# Side-chain substitutions in a nanobody designed against Rhizobium RepC

The starting design is a 122-residue nanobody (VHH) for which the calculation finds no reliable placement on its target, the replication initiation protein RepC from Rhizobium. All structures and effects described here are predictions, and binding has not been measured.

RepC sequence, possibly a single domain of the protein: SLNAGDLGTACPDAMEFIGDVRSDRDLIMGVSRMRGAFGVSASGWEEATREIGALCASATLVYVVQMQTRPAPGSDPIKNAGGYFRAMVRLIKAGQVDLPREIFKMKTVHL

Starting nanobody sequence: QVQLQESGGGLVQAGGSLRLSCAASGRSISTYNTGWFRQAPGKEREFVAAVSGKRGTPYNADSVKGRFTISRDNAKNTVSLQMNSLKPEDTAVYYCAAGEKSSIFVEDFDYWGQGTQVTVSS

Predicted complex (target, then binder):
């Protein structure tokens, strides 16, 4: 399950740019407002929210921004957050990525 | 209150480099979320890069990633933007901005410099 508290622990650098988030609604609104600053077009955002839902799309973008900002050890750098975001959305929709599991793994990286 | 003053703008050929600096006075820059924004004629002011006050974490807009690097020097109370591989599309007035909130949106930054012109010729 995805929630703002888990994202605050797993993605502290990205969440600092989103602002004060105390609910799933705050997360969705904050990320939706900021998506363009991270290279995600309005149409790309609309497609993502339709494909995997607004909460999951929001969490995905937060995750991508966190990985770009502070990559996990041994991971390849993310050069284009918007492109990576679109790829992640497709993988999540296809069941190839379990986003809650990836977020959980990130919580242990930042401890 | 913090006051911000940009420097380092100028004219440069495409492919060249510039380093912008933002000197802060009145308060320590580390207590603020500090960023660079830019505005080309006829366009809205857009985010370029930010560094958080709390964690010191840098982030760049997709359009400048791999080319621009934001950094902060707490001892000099400055934030800098190293701009490499410059393109004519980077031509704009560049503004340093600081805010107390954790945000990178224009409306959430309360303190602004006067801006410095960067012009990239082909």
């Amino acid at each position: 399950s995805l929630n703002a508290g888990d994202l605050g622990t797993a993605c502290p650098d990205a969440m600092e740019f989103i602002g004060d988030v105390r609910s799933d609604r705050d997360l969705i609104m904050g990320v939706s407002r900021m998506r363009g600053a991270f290279g995600v077009s309005a149409s790309g955002w609309e497609e993502a929210t339709r494909e995997i839902g607004a909460l999951c799309a929001s969490a995905t973008l937060v995750y991508v921004v966190q990985m770009q900002t502070r990559p996990a050890p041994g991971s390849d750098p993310i050069k284009n957050a918007g492109g990576y975001f679109r790829a992640m959305v497709r993988l999540i929709k296809a069941g190839q990525v379990d986003l809650p599991r990836e977020i959980f793994k990130m919580k242990t990286v930042h401890l | 209150q913090v006051q911000l003053q940009e420097s380092g703008g100028g004219l440069v050929q495409a492919g060249g480099s510039l380093r912008l600096s933002c000197a802060a006075s009145g308060r320590s820059i580390s207590t603020y979320n500090t960023g660079w924004f830019r505005q080309a004629p006829g366009k809205e002011r857009e985010f370029v890069a930010a560094v958080s006050g709390k964690r010191g974490t840098p982030y760049n807009a997709d359009s400048v990633k791999g080319r621009f690097t934001i950094s902060r020097d707490n001892a000099k109370n400055t934030v800098s933007l190293q701009m490499n591989s410059l393109k004519p599309e980077d031509t704009a007035v560049y503004y340093c901005a600081a805010g107390e909130k954790s945000s990178i949106f224009v409306e959430d930054f309360d303190y602004w410099g006067q801006g410095t012109q960067v012009t990239v010729s082909s």

Residues are numbered sequentially along each chain, not by an antibody scheme. All substitutions are in the nanobody, and each mutant is built on and compared with the working design, the best obtained up to that point.

1. Ile104Leu, in CDR3, makes the modelled interaction stronger. The nanobody now has a defined placement, with Leu104 against Phe17 and Met34 of RepC. Since the two side chains are isomers, the gain probably reflects shape: leucine branches farther from the backbone and may fit this hydrophobic surface more easily. The mutant becomes the working design.

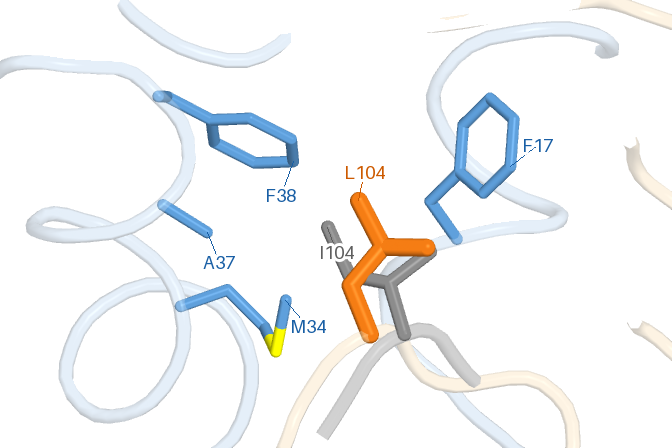
Ile104Leu beside RepC Phe17, Met34, Ala37 and Phe38, with the old side chain in gray, the new one in orange and target residues in blue. Throughout, dashed lines are the polar contacts of just the one model drawn; only those that persist from model to model count as bonds in the text.

2. Gly99Ser, also in CDR3, is favored by the calculation. Neither residue touches the target consistently, but two hydrogen bonds appear elsewhere, from nanobody Asn33 to the backbone of RepC Glu16 and between the backbones of nanobody Ser102 and RepC Ile18. Replacing a flexible glycine may help to set the loop's conformation. Ser99 is carried forward.

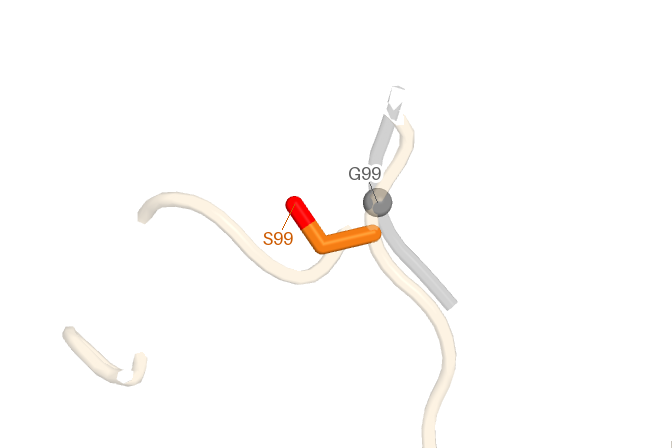
Gly99Ser, with no target residue near enough to be drawn.

3. Thr31Ser leaves the modelled interaction essentially unchanged. This CDR1 position has no persistent contact with RepC in either form, so the lost methyl group appears to matter little. The working design keeps Thr31.

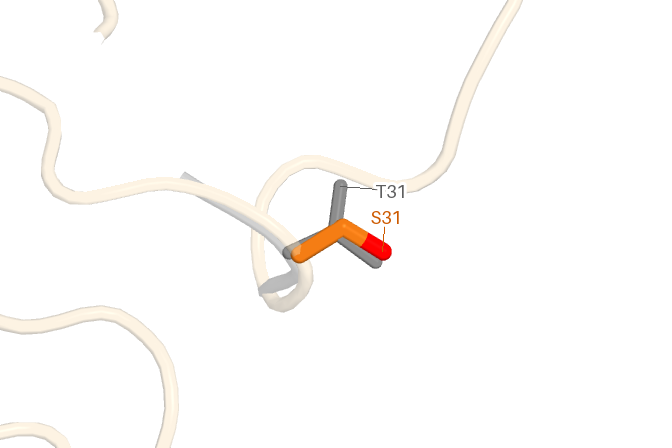
Thr31Ser, with no RepC residue within drawing range.

4. With Ser102Val in CDR3, the modelled interaction becomes much weaker, and the nanobody can no longer be placed reliably. The serine lies against RepC Glu16 and Gly19, and its backbone hydrogen-bonds to those of Ile18 and Gly19 in a target loop. So close an approach of two main chains may leave little room for a branched, nonpolar side chain. Ser102 is retained.

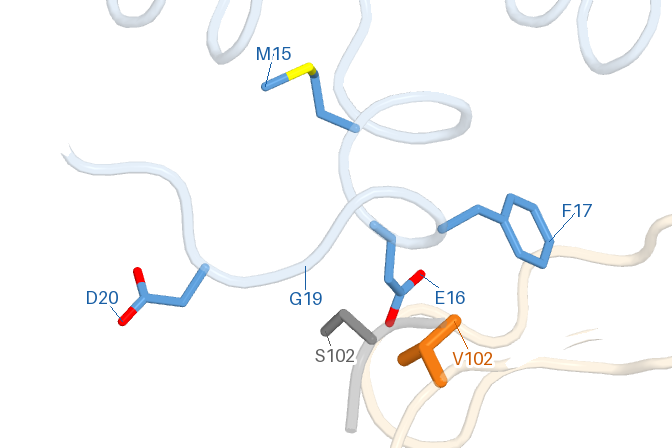
Ser102Val near RepC Glu16, Phe17 and Gly19.

5. The calculation strongly disfavors Arg55Tyr, in CDR2, and returns no dependable complex. The arginine rests on RepC Pro12, Asp13 and Glu16, forming a salt bridge with Asp13 and a hydrogen bond from its own backbone to Glu16. Although RepC Arg70 is nearby, a flexible cation seems better suited to this acidic helix than a neutral, rigid ring. Arg55 stays.

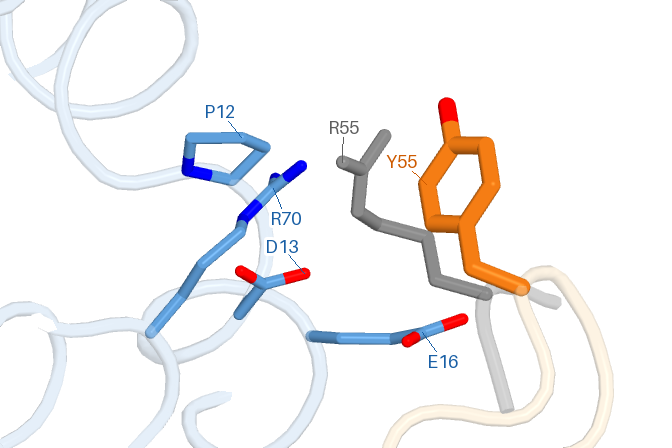
Arg55Tyr among RepC Pro12, Asp13, Glu16 and Arg70.

6. Leu104Trp greatly weakens the modelled interaction. The leucine's packing against RepC Phe17 and Met34 gives way to an uncertain placement of the whole nanobody. The indole is probably too large, and together with the original isoleucine it suggests that hydrophobicity is insufficient here without the appropriate shape. Leucine is kept.

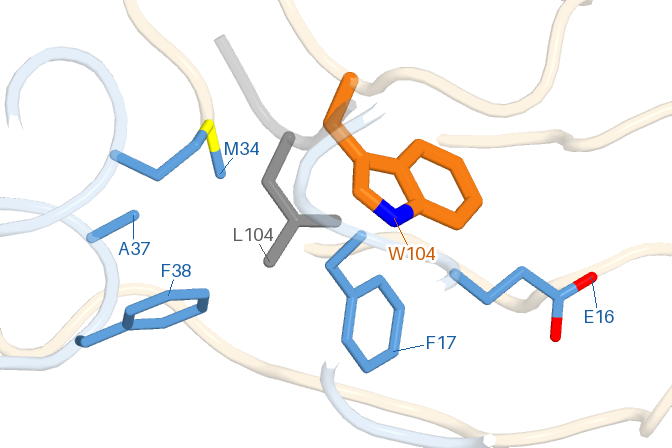
Leu104Trp and the surrounding RepC residues, including Phe17, Met34, Ala37 and Phe38.

7. The CDR3 double mutant Phe105Leu/Phe109Trp is strongly favored by the calculation. Leu105 covers RepC Arg33 and Met34 just as the phenylalanine does, while position 109 has no lasting target contact before or after. Nearby, nanobody Leu104 gains contact with RepC Ala37. Nanobody Ser102 shifts its packing from the target's Glu16 to Phe17, and exchanges its backbone bond with Ile18 for a hydrogen bond to the Glu16 backbone, which nanobody Asn33 no longer bonds to. CDR3 may be settling into a better fit, though neither substitution can be credited alone. Both enter the working design.

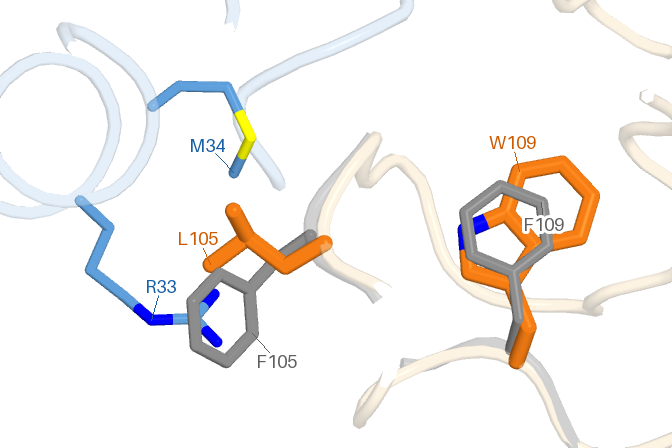
Phe105Leu/Phe109Trp, shown with RepC Arg33 and Met34.

8. Ser103Asp, in CDR3, makes the modelled interaction far weaker. The serine only grazes RepC Phe17, Arg33 and Met34, whereas the aspartate forms a salt bridge with Arg33 and packs against Met34. Nanobody Lys54 also gains a backbone hydrogen bond to RepC Glu16, but nanobody Ser102 loses its backbone pairing with RepC Gly19. That loss, or the cost of placing a carboxylate beside hydrophobic residues, may outweigh the new ion pair. Ser103 remains.

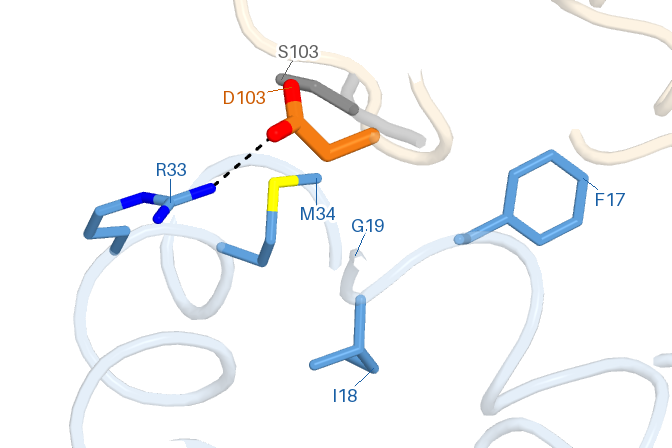
Ser103Asp next to RepC Phe17, Gly19, Arg33 and Met34.

9. Ser52Phe/Tyr59Val, in CDR2, is heavily disfavored by the calculation, leaving the nanobody without a settled position. Ser52 hydrogen-bonds to RepC Glu16 and packs against Glu16 and Phe17. Tyr59 spans the target's Phe17, Phe38, Val65 and Thr69 and hydrogen-bonds to Gln68. Phenylalanine could crowd the first site and valine underfill the second, but their effects cannot be separated. Neither is adopted.

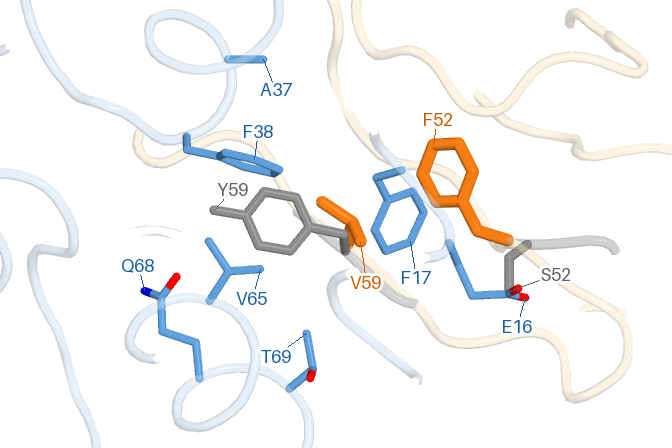
Ser52Phe/Tyr59Val laid onto the working design's pose, with RepC Glu16, Phe17, Phe38, Val65, Gln68 and Thr69.

10. A much weaker modelled interaction follows from Ser102Gly/Asp108Tyr in CDR3. Gly102 makes backbone hydrogen bonds with RepC Ile18 and Gly19, but lacks the serine's bond to the Glu16 backbone and its packing on Phe17 and Gly19. Tyr108 replaces a salt bridge to RepC Arg33 with a hydrogen bond. New contacts from nanobody Gly53 and Lys54 to RepC Glu16 do not compensate. Greater loop flexibility, the lost charge or both could be responsible, and the pair is discarded.

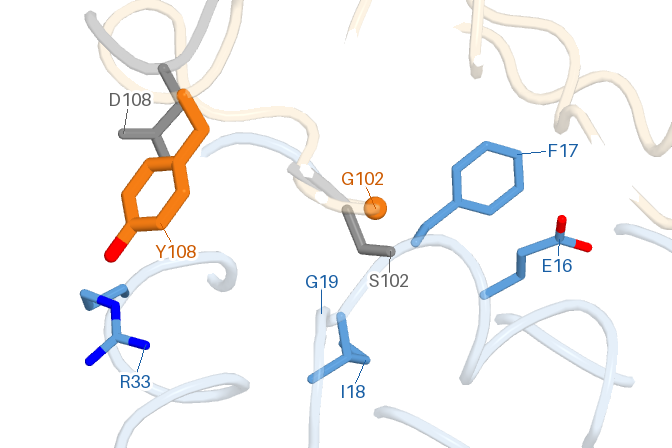
Ser102Gly/Asp108Tyr with RepC Glu16, Phe17, Ile18, Gly19 and Arg33.

11. Tyr59His weakens the modelled interaction. Histidine preserves the contacts with RepC Phe17 and Phe38 and adds a hydrogen bond to the Ala37 backbone, but no longer reaches Val65, Gln68 or Thr69. Nanobody Thr57 also loses contact with RepC Thr69, while nanobody Lys65 gains one with RepC Gln68. The shorter, more polar ring seems to cover only part of the site that tyrosine fills, and Tyr59 is retained.

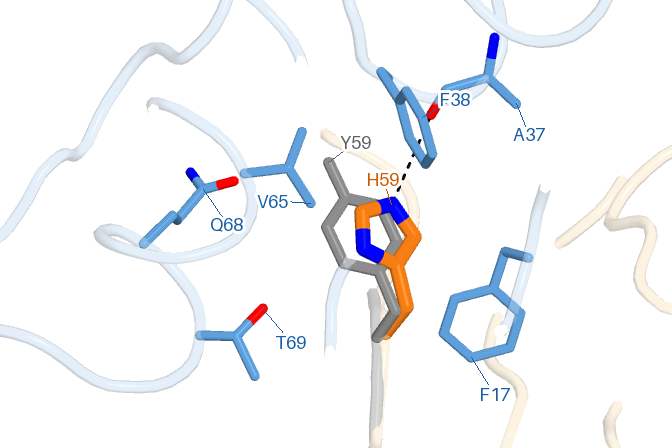
Tyr59His among RepC Phe17, Ala37, Phe38, Val65, Gln68 and Thr69.

12. For Thr57Lys/Asp108Ala, the modelled interaction is far weaker and no reliable complex emerges. Thr57, in CDR2, hydrogen-bonds to RepC Asp13 and fits against Asp13, Phe17 and Thr69. Lysine might complement the acid, but may be too long for this space, while alanine at 108 cannot form the salt bridge to RepC Arg33. Either change could account for the result, and neither is kept.

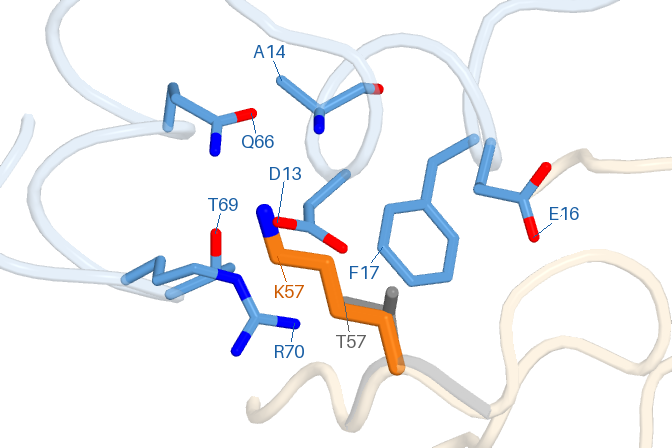
Thr57Lys laid onto the working design's pose, near RepC Asp13, Phe17, Thr69 and Arg70.

13. Asn33His/Thr57Tyr is strongly disfavored by the calculation. Position 33, in CDR1, only brushes RepC Glu16 in either form. Tyr57 preserves the threonine's contacts and adds packing on Glu16, which also gains a salt bridge from nanobody Arg55 and a backbone hydrogen bond from nanobody Lys54. However, nanobody Ser52 and Arg55 lose their packing on RepC Phe17 and Asp13, respectively, and nanobody Tyr59 trades RepC Phe38 for Met34. The larger ring may displace CDR2, but these mixed changes do not clearly explain so large a decline. The working design is unaltered.

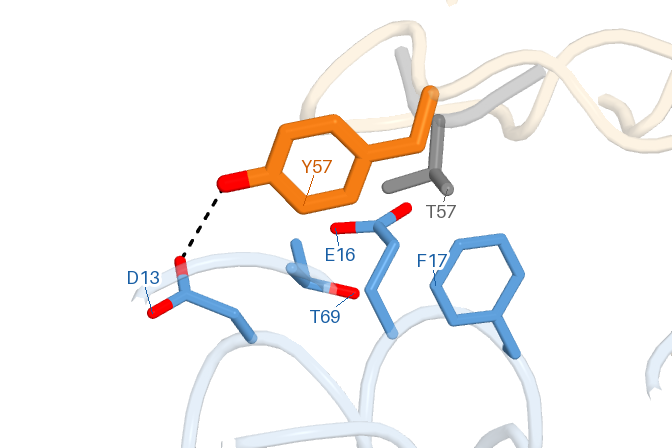
Thr57Tyr with RepC Asp13, Glu16, Phe17 and Thr69, the previous nanobody laid onto the mutant's pose.

14. Combining two CDR2 substitutions in Arg55Met/Tyr59Ser makes the modelled interaction much weaker, with no well-defined placement. Methionine cannot supply the salt bridge to RepC Asp13, and serine is presumably too small to span the surface from the target's Phe17 and Phe38 to Val65 and Thr69. Their separate contributions are unresolved in this mutant, which is set aside.

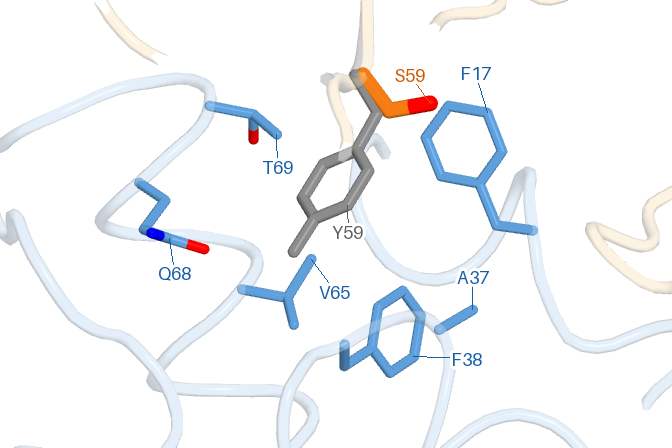
Tyr59Ser laid onto the working design's pose, facing RepC Phe17, Phe38, Val65, Gln68 and Thr69.

15. Arg55Met alone is disfavored by the calculation, though less severely. Met55 still packs on RepC Pro12 and Glu16 and keeps the backbone hydrogen bond to Glu16, and nanobody Lys54 adds another. Contact with RepC Asp13 is lost, which suggests that the salt bridge is worth more than relief of any repulsion from RepC Arg70. A flexible chain appears to preserve part of arginine's role where tyrosine does not. The comparison also implicates Tyr59Ser in the larger decline of the preceding mutant. Arg55 is kept.

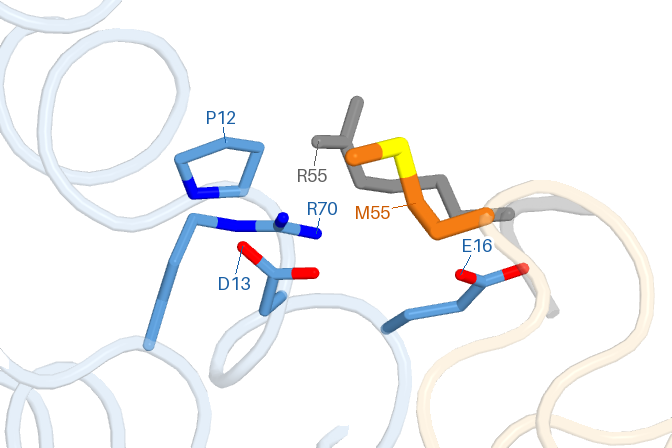
Arg55Met beside RepC Pro12, Asp13, Glu16 and Arg70.

16. Ser52His/Tyr59Val greatly weakens the modelled interaction and leaves the nanobody's position uncertain. Histidine could in principle replace the serine's hydrogen bond to RepC Glu16, but needs more room beside Phe17. Valine again removes the aromatic ring and the hydroxyl that reaches RepC Gln68. Since mutant 9 shares Tyr59Val, that substitution could explain both results, and the tolerance of position 52 remains unknown. Neither change is carried forward.

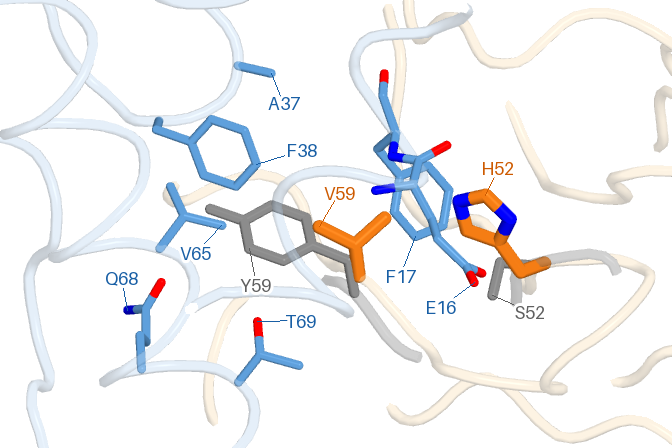
Ser52His/Tyr59Val laid onto the working design's pose, with RepC Glu16, Phe17, Phe38, Val65, Gln68 and Thr69.

The best design overall is mutant 7, Gly99Ser/Ile104Leu/Phe105Leu/Phe109Trp relative to the start. Its modelled interaction is far stronger than that of the starting nanobody, and its interface is predicted with confidence.

Final nanobody sequence: QVQLQESGGGLVQAGGSLRLSCAASGRSISTYNTGWFRQAPGKEREFVAAVSGKRGTPYNADSVKGRFTISRDNAKNTVSLQMNSLKPEDTAVYYCAASEKSSLLVEDWDYWGQGTQVTVSS

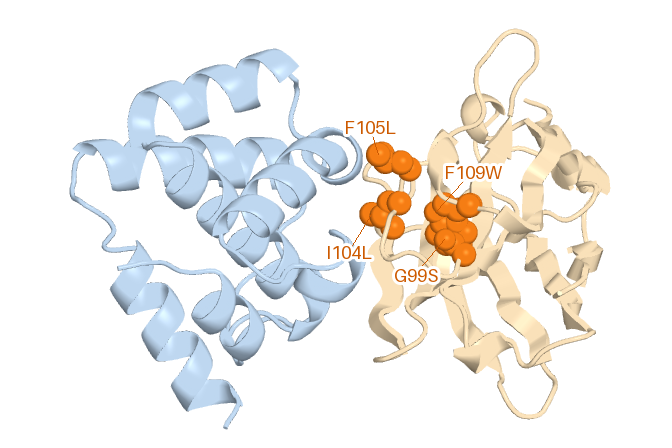
The final complex, with RepC in pale blue, the nanobody in pale orange and the side chains that differ from the start as orange spheres.

The predictions favor a binder that covers the hydrophobic surface around RepC Phe17 and complements the charges at its edges. In CDR3, this means leucine at 104 against the target's Phe17, Met34, Ala37 and Phe38, supported by Leu105 over its Arg33 and Met34. A small polar residue at 102 lies along the target's main chain at Glu16 and Gly19, and Asp108 pairs with RepC Arg33. In CDR2, the preferred residues are a flexible cation at 55 for RepC Asp13 and a tyrosine at 59 that reaches from the target's Phe17 and Phe38 to Val65, Gln68 and Thr69. Small hydroxyl residues at 52 and 57 bond to RepC Glu16 and Asp13, although these positions, like 105 and 108, are varied only in pairs. Away from the interface, the calculation favors serine over glycine at 99.

The predictions argue against isoleucine or tryptophan at nanobody position 104, valine at 102, aspartate at 103, a neutral residue at 55 and a shorter side chain at 59. On this surface, an added salt bridge or hydrogen bond is not favored when it comes at the expense of the existing fit.